# Antibody Fv edits against an alphaproteobacterial response regulator receiver domain-containing protein

Target, a response regulator receiver domain-containing protein from Alphaproteobacteria: MASDQKGDGALAKRVLLIEDEPNIIEALSFILSRAGYTVHTHEDGTTAMDKIRNQRPDMILLDVMLPGRSGFDILRDLRADPGTSDLPVMMLTARGQAKDRALAEALGADQFMTKPFANDEVCAQVRAMIGA

Starting Fv, numbered sequentially along each chain: VH: QVQLVQSGAEVKKPGASVKVSCKASGYTINNHRINWMRQAPGQGLEWMGWIKTFGGKTTYADKFQGRVTFTLDTSISTAYMELSRLRSDDTAVYYCARGMRLDDEENKEKWGQGTLVTVSS VL: DVVMTQSPLSLPVTLGQPASISCRSSQSLVISEDTTSLHWYLQKPGQSPQLLIYLVSNRAWGVPDRFSGSGSGTDFTLKISRVEAEDVGVYYCMQNLFMIMTFGQGTKLEIK

Modelled complex:
């Protein structure tokens, strides 16, 4: 008998990956799906808020660099909207400068992760943020 | 259904501290930010700050910086607000609240019932 | 610090008539072209506050469509097209730029 067998615990947690780089999308989708999460993806920063509201994810992995709108702009919108203001957000960036981390924290990000990242580190952080 | 249940009313003397608890129950108890507000008798709402249930990060309103501490015990889904060096103008109803979650059936902000703290000599 | 100023602070209204509440912020609440961080709360007598309108004009779940919000930048308005007895209470505007919340002073709506 699995340790977490319960009536309502069969539904996988949903992760929305907002990222436009195909290799990152494929890698994270594979890694997180194998870890037991339902992964949805979205590439367009200008429609990201609509996707978030419609998908109702348990958390967001949000790239800073997106076509149309930056991940920081999307984060500001998320935190201002009462319907999404508590949504767990991990920011992804190729840049690890202290200013980018400080800005992400000030805007309300829950975690910040620099590319490239290790597979087990991503899974560990997602599990810490939303559980299995 | 999601509920926030706060500890009972308290009477304190000036100079003391008070610790108000806010217990969350329901289907999704983590991944929320808990806001703390207060309302003096006959007065408006005043924001005191928030704590994130993930990671325990806090932000305090400037007025309360140095006197208020928010803590969290995730094992019992309970947030705490402690206000020190109490004075008579700290007499108020204290509220905890969490924002809407899209995965709640009602999609509503949830507020605790309030805790009256009376500070008098 | 953002200061939120409501008017009027006391609003007696005849049952069935419209009501209007003004809220002014000390600085622009615009975050992006689609997002302005201004919200309205209602505290009914003896109850905790409840979200009424968010992001200027969106009604929260279960809020009747006789409530509407409007405005831009620094000037905002909450309207009730036809006041009912259950609308009695104190109305607050609130801003949350950078996740720091500031409430207006409140407008007490009463049936006269």
């Amino acid at each position: 008998m699995a340790s977490d067998q319960k009536g309502d615990g069969a539904l996988a947690k949903r992760v929305l990956l907002i990222e436009d780089e195909p290799n990152i999308i494929e890698a994270l989708s594979f890694i997180l799906s194998r870890a037991g999460y339902t992964v949805h993806t979205h590439e367009d920063g200008t429609t990201a808020m609509d996707k978030i509201r419609n998908q109702r994810p348990d958390m967001i992995l949000l790239d800073v660099m997106l076509p149309g709108r930056s991940g920081f702009d999307i984060l500001r919108d998320l935190r201002a909207d009462p319907g999404t203001s508590d949504l767990p957000v991990m920011m992804l960036t190729a840049r690890g400068q202290a200013k980018d981390r400080a800005l992400a924290e000030a805007l309300g990000a829950d975690q910040f992760m620099t590319k490239p990242f290790a597979n087990d580190e991503v899974c560990a952080q997602v599990r810490a943020m939303i559980g299995a | 259904q999601v509920q926030l249940v706060q500890s009972g009313a308290e009477v304190k003397k000036p100079g003391a501290s008070v610790k108000v608890s806010c217990k969350a129950s329901g289907y999704t108890i983590n991944n929320h930010r808990i806001n703390w507000m207060r309302q003096a008798p006959g007065q408006g709402l005043e924001w005191m700050g928030w704590i994130k249930t993930f990671g325990g990060k806090t932000t305090y309103a400037d007025k309360f910086q140095g006197r208020v501490t928010f803590t969290l015990d995730t094992s019992i889904s309970t947030a705490y607000m402690e206000l020190s060096r109490l004075r008579s103008d700290d007499t108020a109803v204290y509220y905890c609240a969490r924002g809407m979650r899209l995965d709640d059936e009602e999609n509503k902000e949830k507020w605790g019932q309030g805790t009256l703290v009376t500070v008098s000599s | 610090d953002v200061v939120m100023t409501q008017s009027p602070l006391s609003l007696p209204v005849t049952l069935g008539q419209p009501a209007s509440i003004s809220c002014r912020s000390s600085q622009s609440l615009v975050i992006s072209e689609d997002t302005t961080s201004l919200h309205w709360y209602l505290q009914k007598p003896g109850q905790s506050p409840q979200l009424l309108i968010y992001l200027v004009s969106n009604r929260a779940w279960g809020v009747p469509d006789r409530f509407s919000g409007s405005g831009s930048g620094t000037d905002f308005t909450l309207k009730i097209s036809r006041v009912e007895a259950e609308d009695v209470g104190v109305y607050y505007c609130m801003q949350n730029l950078f996740m720091i919340m500031t409430f207006g002073q409140g407008t007490k709506l009463e049936i006269k």

All structures and binding changes here come from a model's prediction of each variant's interface, and none is measured.

## VH H32Y

VH H32Y leaves predicted binding essentially unchanged. In CDR-H1, the histidine hydrogen-bonds to target D86, while the tyrosine rests against that residue instead. This particular hydrogen bond therefore seems replaceable. The edit is not kept.

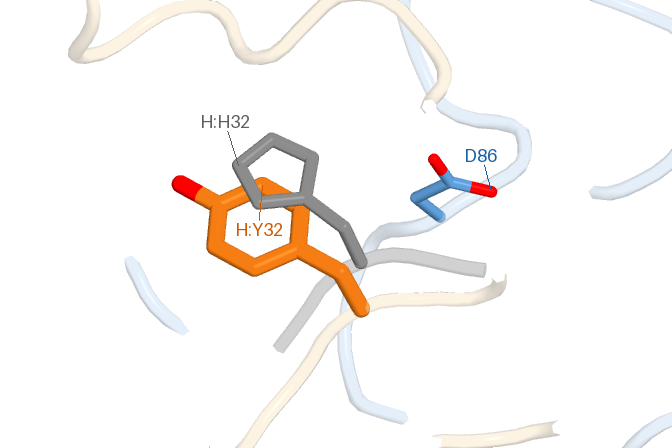
VH H32Y beside target D86, with the old side chain gray, the new one orange and target residues blue. These views use one predicted model apiece and draw its polar contacts as dashes; the description keeps to bonds found in a majority of the models.

## VH R33K with VL I31F and S37T

Combining VH R33K with VL I31F and S37T sends computed binding sharply down. In the parent sequence, VH R33 of CDR-H1 forms a salt bridge with target D86 and hydrogen-bonds to the backbone of target S85. In CDR-L1, VL I31 lies against target R76 and VL S37 grazes target A80. The mutant cannot be placed reliably, and no single edit can be blamed.

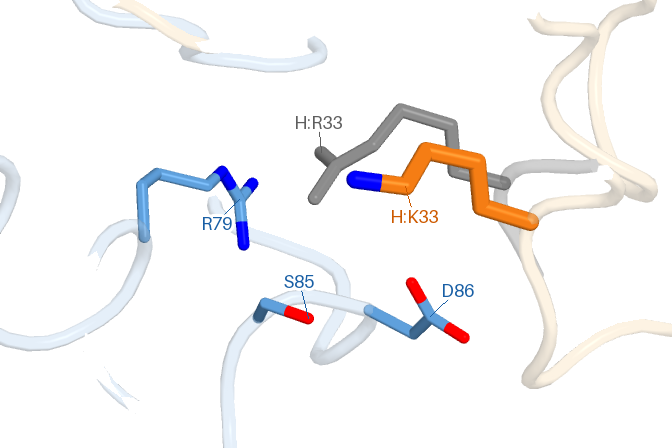
VH R33K with target R79, S85 and D86.

## VH R33Y

On its own, VH R33Y scores far below the parent sequence. The mutant's binding geometry is uncertain, but a neutral ring cannot reproduce arginine's salt bridge to target D86. That attraction appears to outweigh any repulsion from nearby target R79.

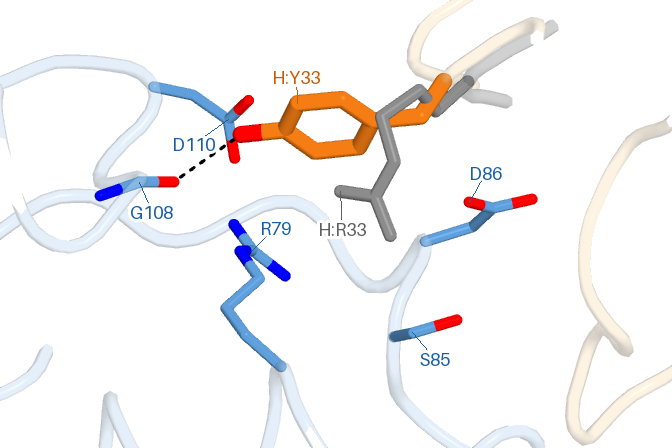
VH R33Y among target R79, S85, D86, G108 and D110.

## VH R98K, G99L and D103G

The CDR-H3 mutant VH R98K, G99L and D103G is expected to be a much weaker binder. Originally, VH R98 only brushes target D86, the VH G99 backbone hydrogen-bonds to it, and VH D103 sits near the like-charged target D58. Leucine might crowd the space beside target D86, but three simultaneous edits and no dependable structure leave the cause open.

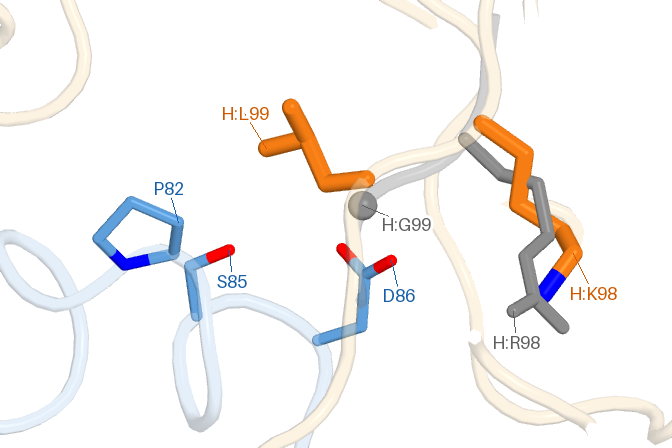
VH G99L and R98K near target P82, S85 and D86.

## VH R33Y, K52F and D103T

Predicted binding is greatly reduced by VH R33Y, K52F and D103T. In CDR-H2, VH K52 normally pairs with target D110 and hydrogen-bonds to the backbone of target G108 and A109. Aromatic rings here and at VH 33 remove positive charges facing acidic loops, while threonine removes a negative charge near target D58. No trustworthy complex emerges, and VH R33Y alone already causes a large drop.

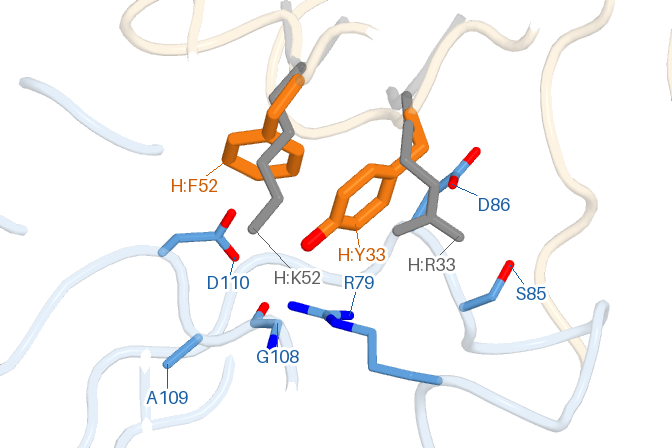
VH R33Y and K52F, overlaid on the parent's pose, with target R79, D86 and D110.

## VH R33H

VH R33H is expected to hurt, though less severely than tyrosine. Histidine is shorter than arginine and mostly neutral, so it is probably a poor partner for target D86. Its placement is too uncertain to explain the milder loss.

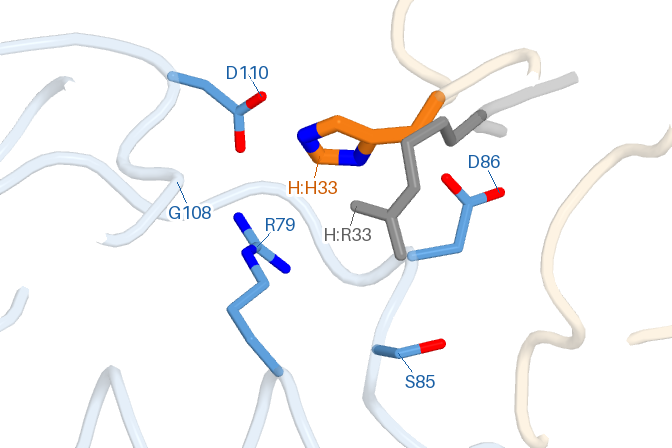
VH R33H with target R79, S85, D86, G108 and D110.

## VL L55G

Computed binding goes down with VL L55G. The CDR-L2 leucine nestles against target A80 and D81, where a helix gives way to a loop. The mutant's contacts are unresolved, but glycine has no side chain to cover this surface and may also loosen CDR-L2.

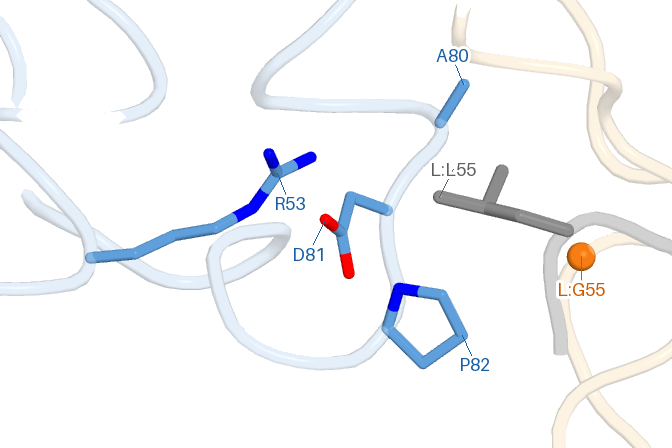
VL L55G near target R53, A80, D81 and P82.

## VL T35V

The VL T35V mutant scores far below the parent sequence. This CDR-L1 threonine sits against the helical target residue D77 and hydrogen-bonds to it. Valine is similar in shape but lacks the hydroxyl, suggesting that the hydrogen bond matters, although the model settles on no clear arrangement for the mutant.

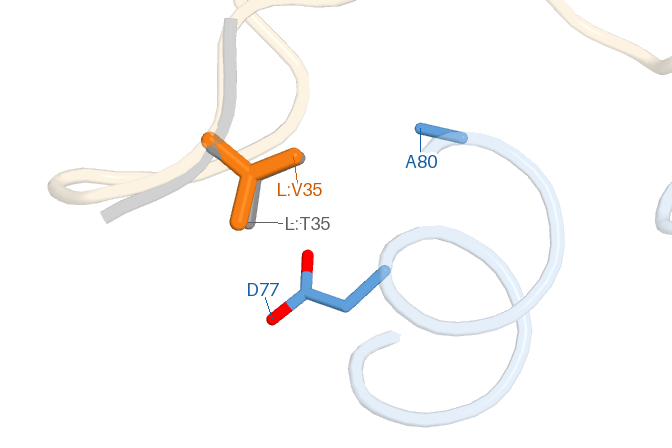
VL T35V beside target D77 and A80.

## VH E106D

With VH E106D, predicted binding stays about level. Neither acid makes a lasting target contact from this CDR-H3 position, which probably explains why shortening the side chain matters little. The parent sequence is retained.

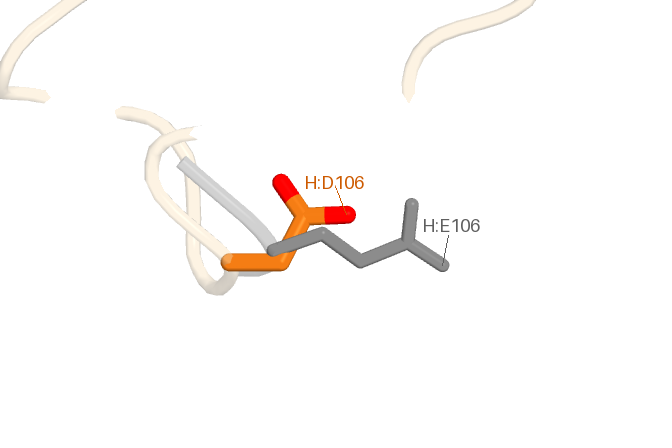
VH E106D, with no target residue close enough to draw.

## VL S37N

VL S37N is expected neither to help nor to hurt. Asparagine fits more closely against target A80 than serine does, but VL M99 loses contact with target G108. The two changes may offset each other, and the edit is set aside.

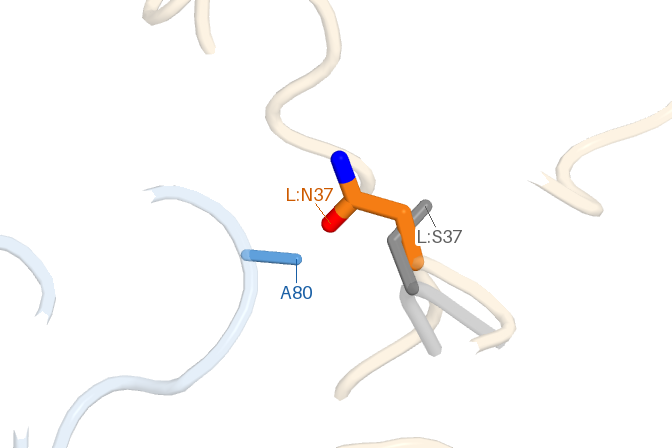
VL S37N next to target A80.

## VH K52D and N107A with VL I31D

Together, VH K52D, VH N107A and VL I31D reduce predicted binding. Aspartate at VH 52 could turn the attraction to target D110 into repulsion, while aspartate at VL 31 gives up a hydrophobic side chain lying along target R76. VH N107 has no persistent contact in this parent sequence. The mutant's orientation is doubtful, and the effects cannot be separated.

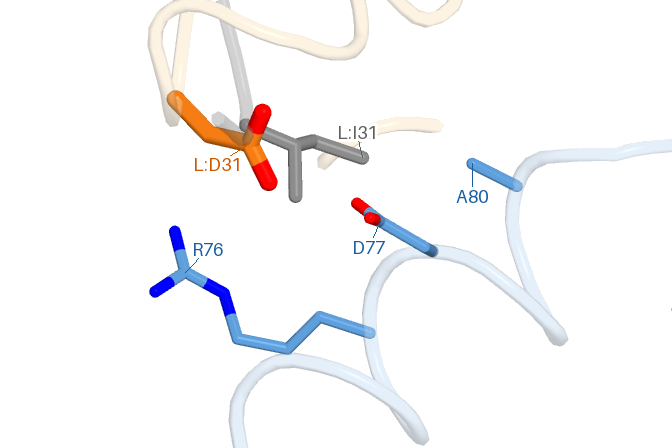
VL I31D, overlaid on the parent's pose, with target R76, D77 and A80.

## VH R33D

Computed binding falls steeply with VH R33D. Aspartate might complement target R79, but it would also face target D86, arginine's salt-bridge partner. No reliable structure results, yet the losses with tyrosine, histidine and aspartate all suggest a preference for a long, positive hydrogen-bond donor.

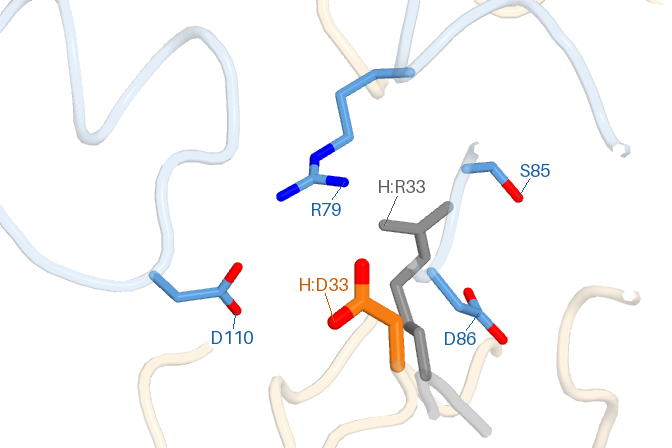
VH R33D with target R79, S85, D86 and D110.

## VH K57R, G99P and L102N

The mutant carrying VH K57R, G99P and L102N scores above the parent sequence, until now the starting Fv, and replaces it. In CDR-H2, where lysine only skimmed the surface, VH R57 lies along target E105 and hydrogen-bonds to its backbone. VH P99 trades glycine's backbone hydrogen bond for close contact with target D86 and may stiffen CDR-H3. VH N102 stays against target R56 but gives up leucine's contact with target G83.

Meanwhile, VH R101 gains a salt bridge to target D86 as VH R33 loses its own. The gain cannot be assigned to any one edit.

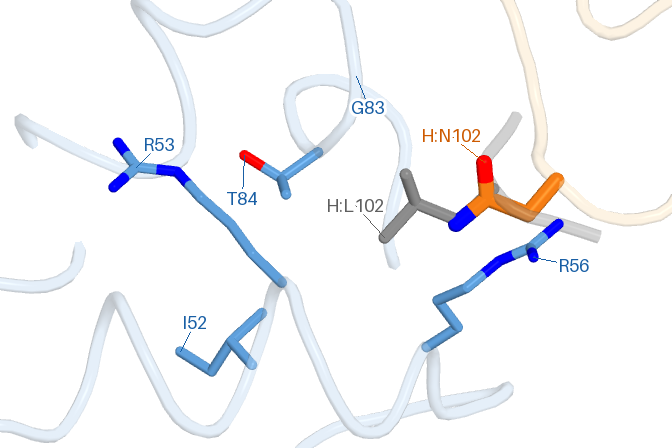
VH L102N near target I52, R53, R56, G83 and T84.

## VH R57E

VH R57E is expected to give a weaker binder than the new parent sequence. Glutamate makes no sustained contact, losing both the fit against target E105 and the hydrogen bond to its backbone. An acidic side chain cannot donate that bond and is probably repelled by target E105, so arginine stays.

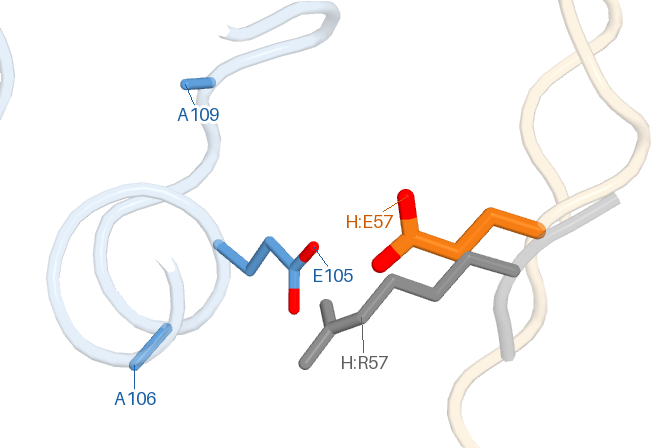
VH R57E with target E105, A106 and A109.

## VL Y54R

Predicted binding is improved by VL Y54R, which is carried forward. At this framework position, arginine preserves tyrosine's contact with target P82 and adds a salt bridge to target D81. Its long aliphatic stem and charged tip seem well matched to a proline beside an acid, even though VH H32 loses its snug contact with target D86.

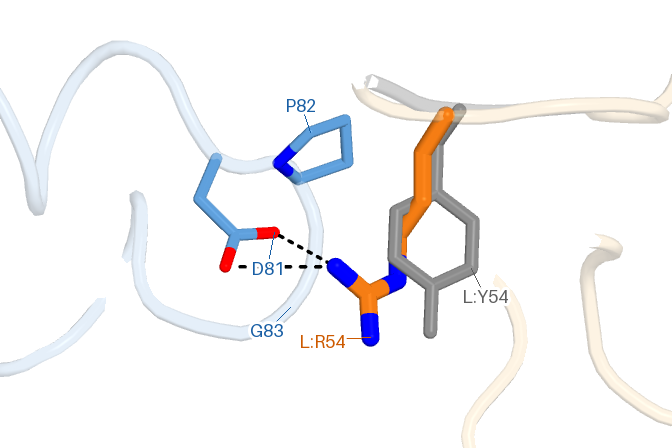
VL Y54R beside target D81, P82 and G83.

## VH R101K, N102S and N107Q

The conservative CDR-H3 edits VH R101K, N102S and N107Q lower computed binding and are not kept. Lysine retains the salt bridge to target D86, serine still hydrogen-bonds with target R56 and P57, and glutamine preserves the bond that VH N107 now makes to target R56. The contacts do not explain the decline.

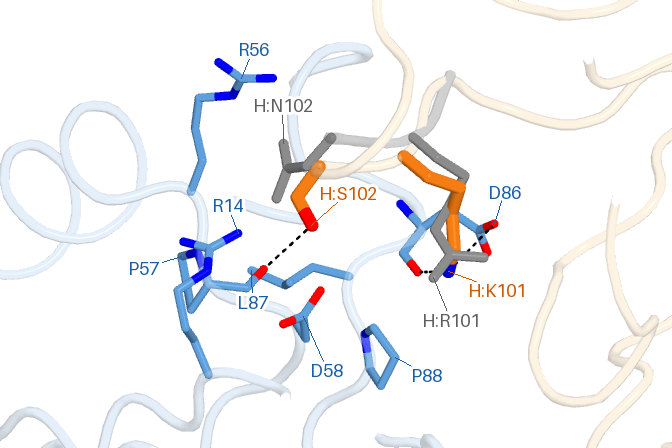
VH N102S and R101K near target R56, P57, D86 and P88.

## VL N96L

Computed binding goes up with VL N96L, and the edit joins the parent sequence. In CDR-L3, asparagine touches target A80, whereas leucine reaches both A80 and P82, plausibly a better match for this nonpolar patch. Elsewhere, VL D34 gains contact with target M49 and a backbone hydrogen bond to target R53, although it also approaches the like-charged target D77. VH N31 no longer rests on target P88.

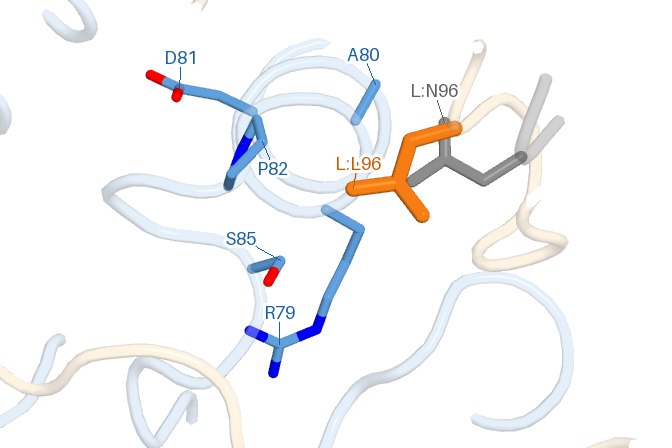
VL N96L with target R79, A80, D81, P82 and S85.

## VH K57R, G99P and L102N with VL Y54R and N96L

The best design in the series combines these five edits and is expected to be a much stronger binder than the starting Fv. Its interface is predicted with confidence.

Final sequence: VH: QVQLVQSGAEVKKPGASVKVSCKASGYTINNHRINWMRQAPGQGLEWMGWIKTFGGRTTYADKFQGRVTFTLDTSISTAYMELSRLRSDDTAVYYCARPMRNDDEENKEKWGQGTLVTVSS VL: DVVMTQSPLSLPVTLGQPASISCRSSQSLVISEDTTSLHWYLQKPGQSPQLLIRLVSNRAWGVPDRFSGSGSGTDFTLKISRVEAEDVGVYYCMQLLFMIMTFGQGTKLEIK

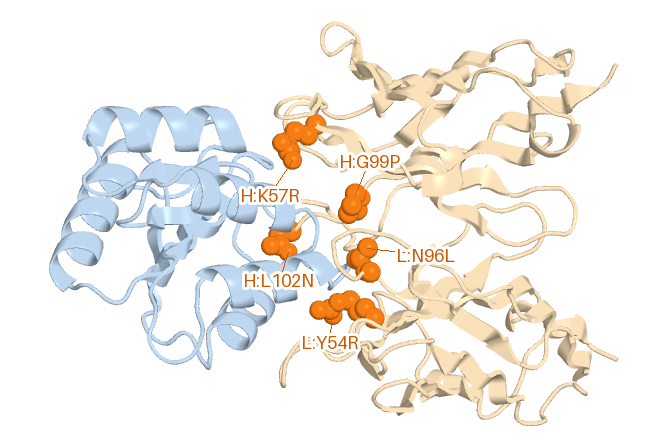
The final complex, with the target pale blue, the binder pale orange and side chains that differ from the start as orange spheres.

## What the predictions favor

The predictions favor positive VH side chains facing the target's acids. In the final model, VH K52 and R101 pair with target D86, VH K52 also with target D110, and VH R57 with target E105. Arginine is preferred at VH 33, where it still hydrogen-bonds to the backbone of target S85. VH P99 and N102 are supported only as a set with VH R57.

On VL, they favor a small hydroxyl-bearing side chain at position 35 for target D77, arginine at 54 for target D81, and leucines at 55 and 96 to cover target A80 through P82.

They argue against acids at VH 33 or 57, aromatic rings at VH 33, and removing the VL T35 hydroxyl or the VL L55 side chain. Replacing VH K52, placing leucine at VH 99 and making conservative swaps at VH 101, 102 and 107 also look risky, though that evidence comes only from combined edits.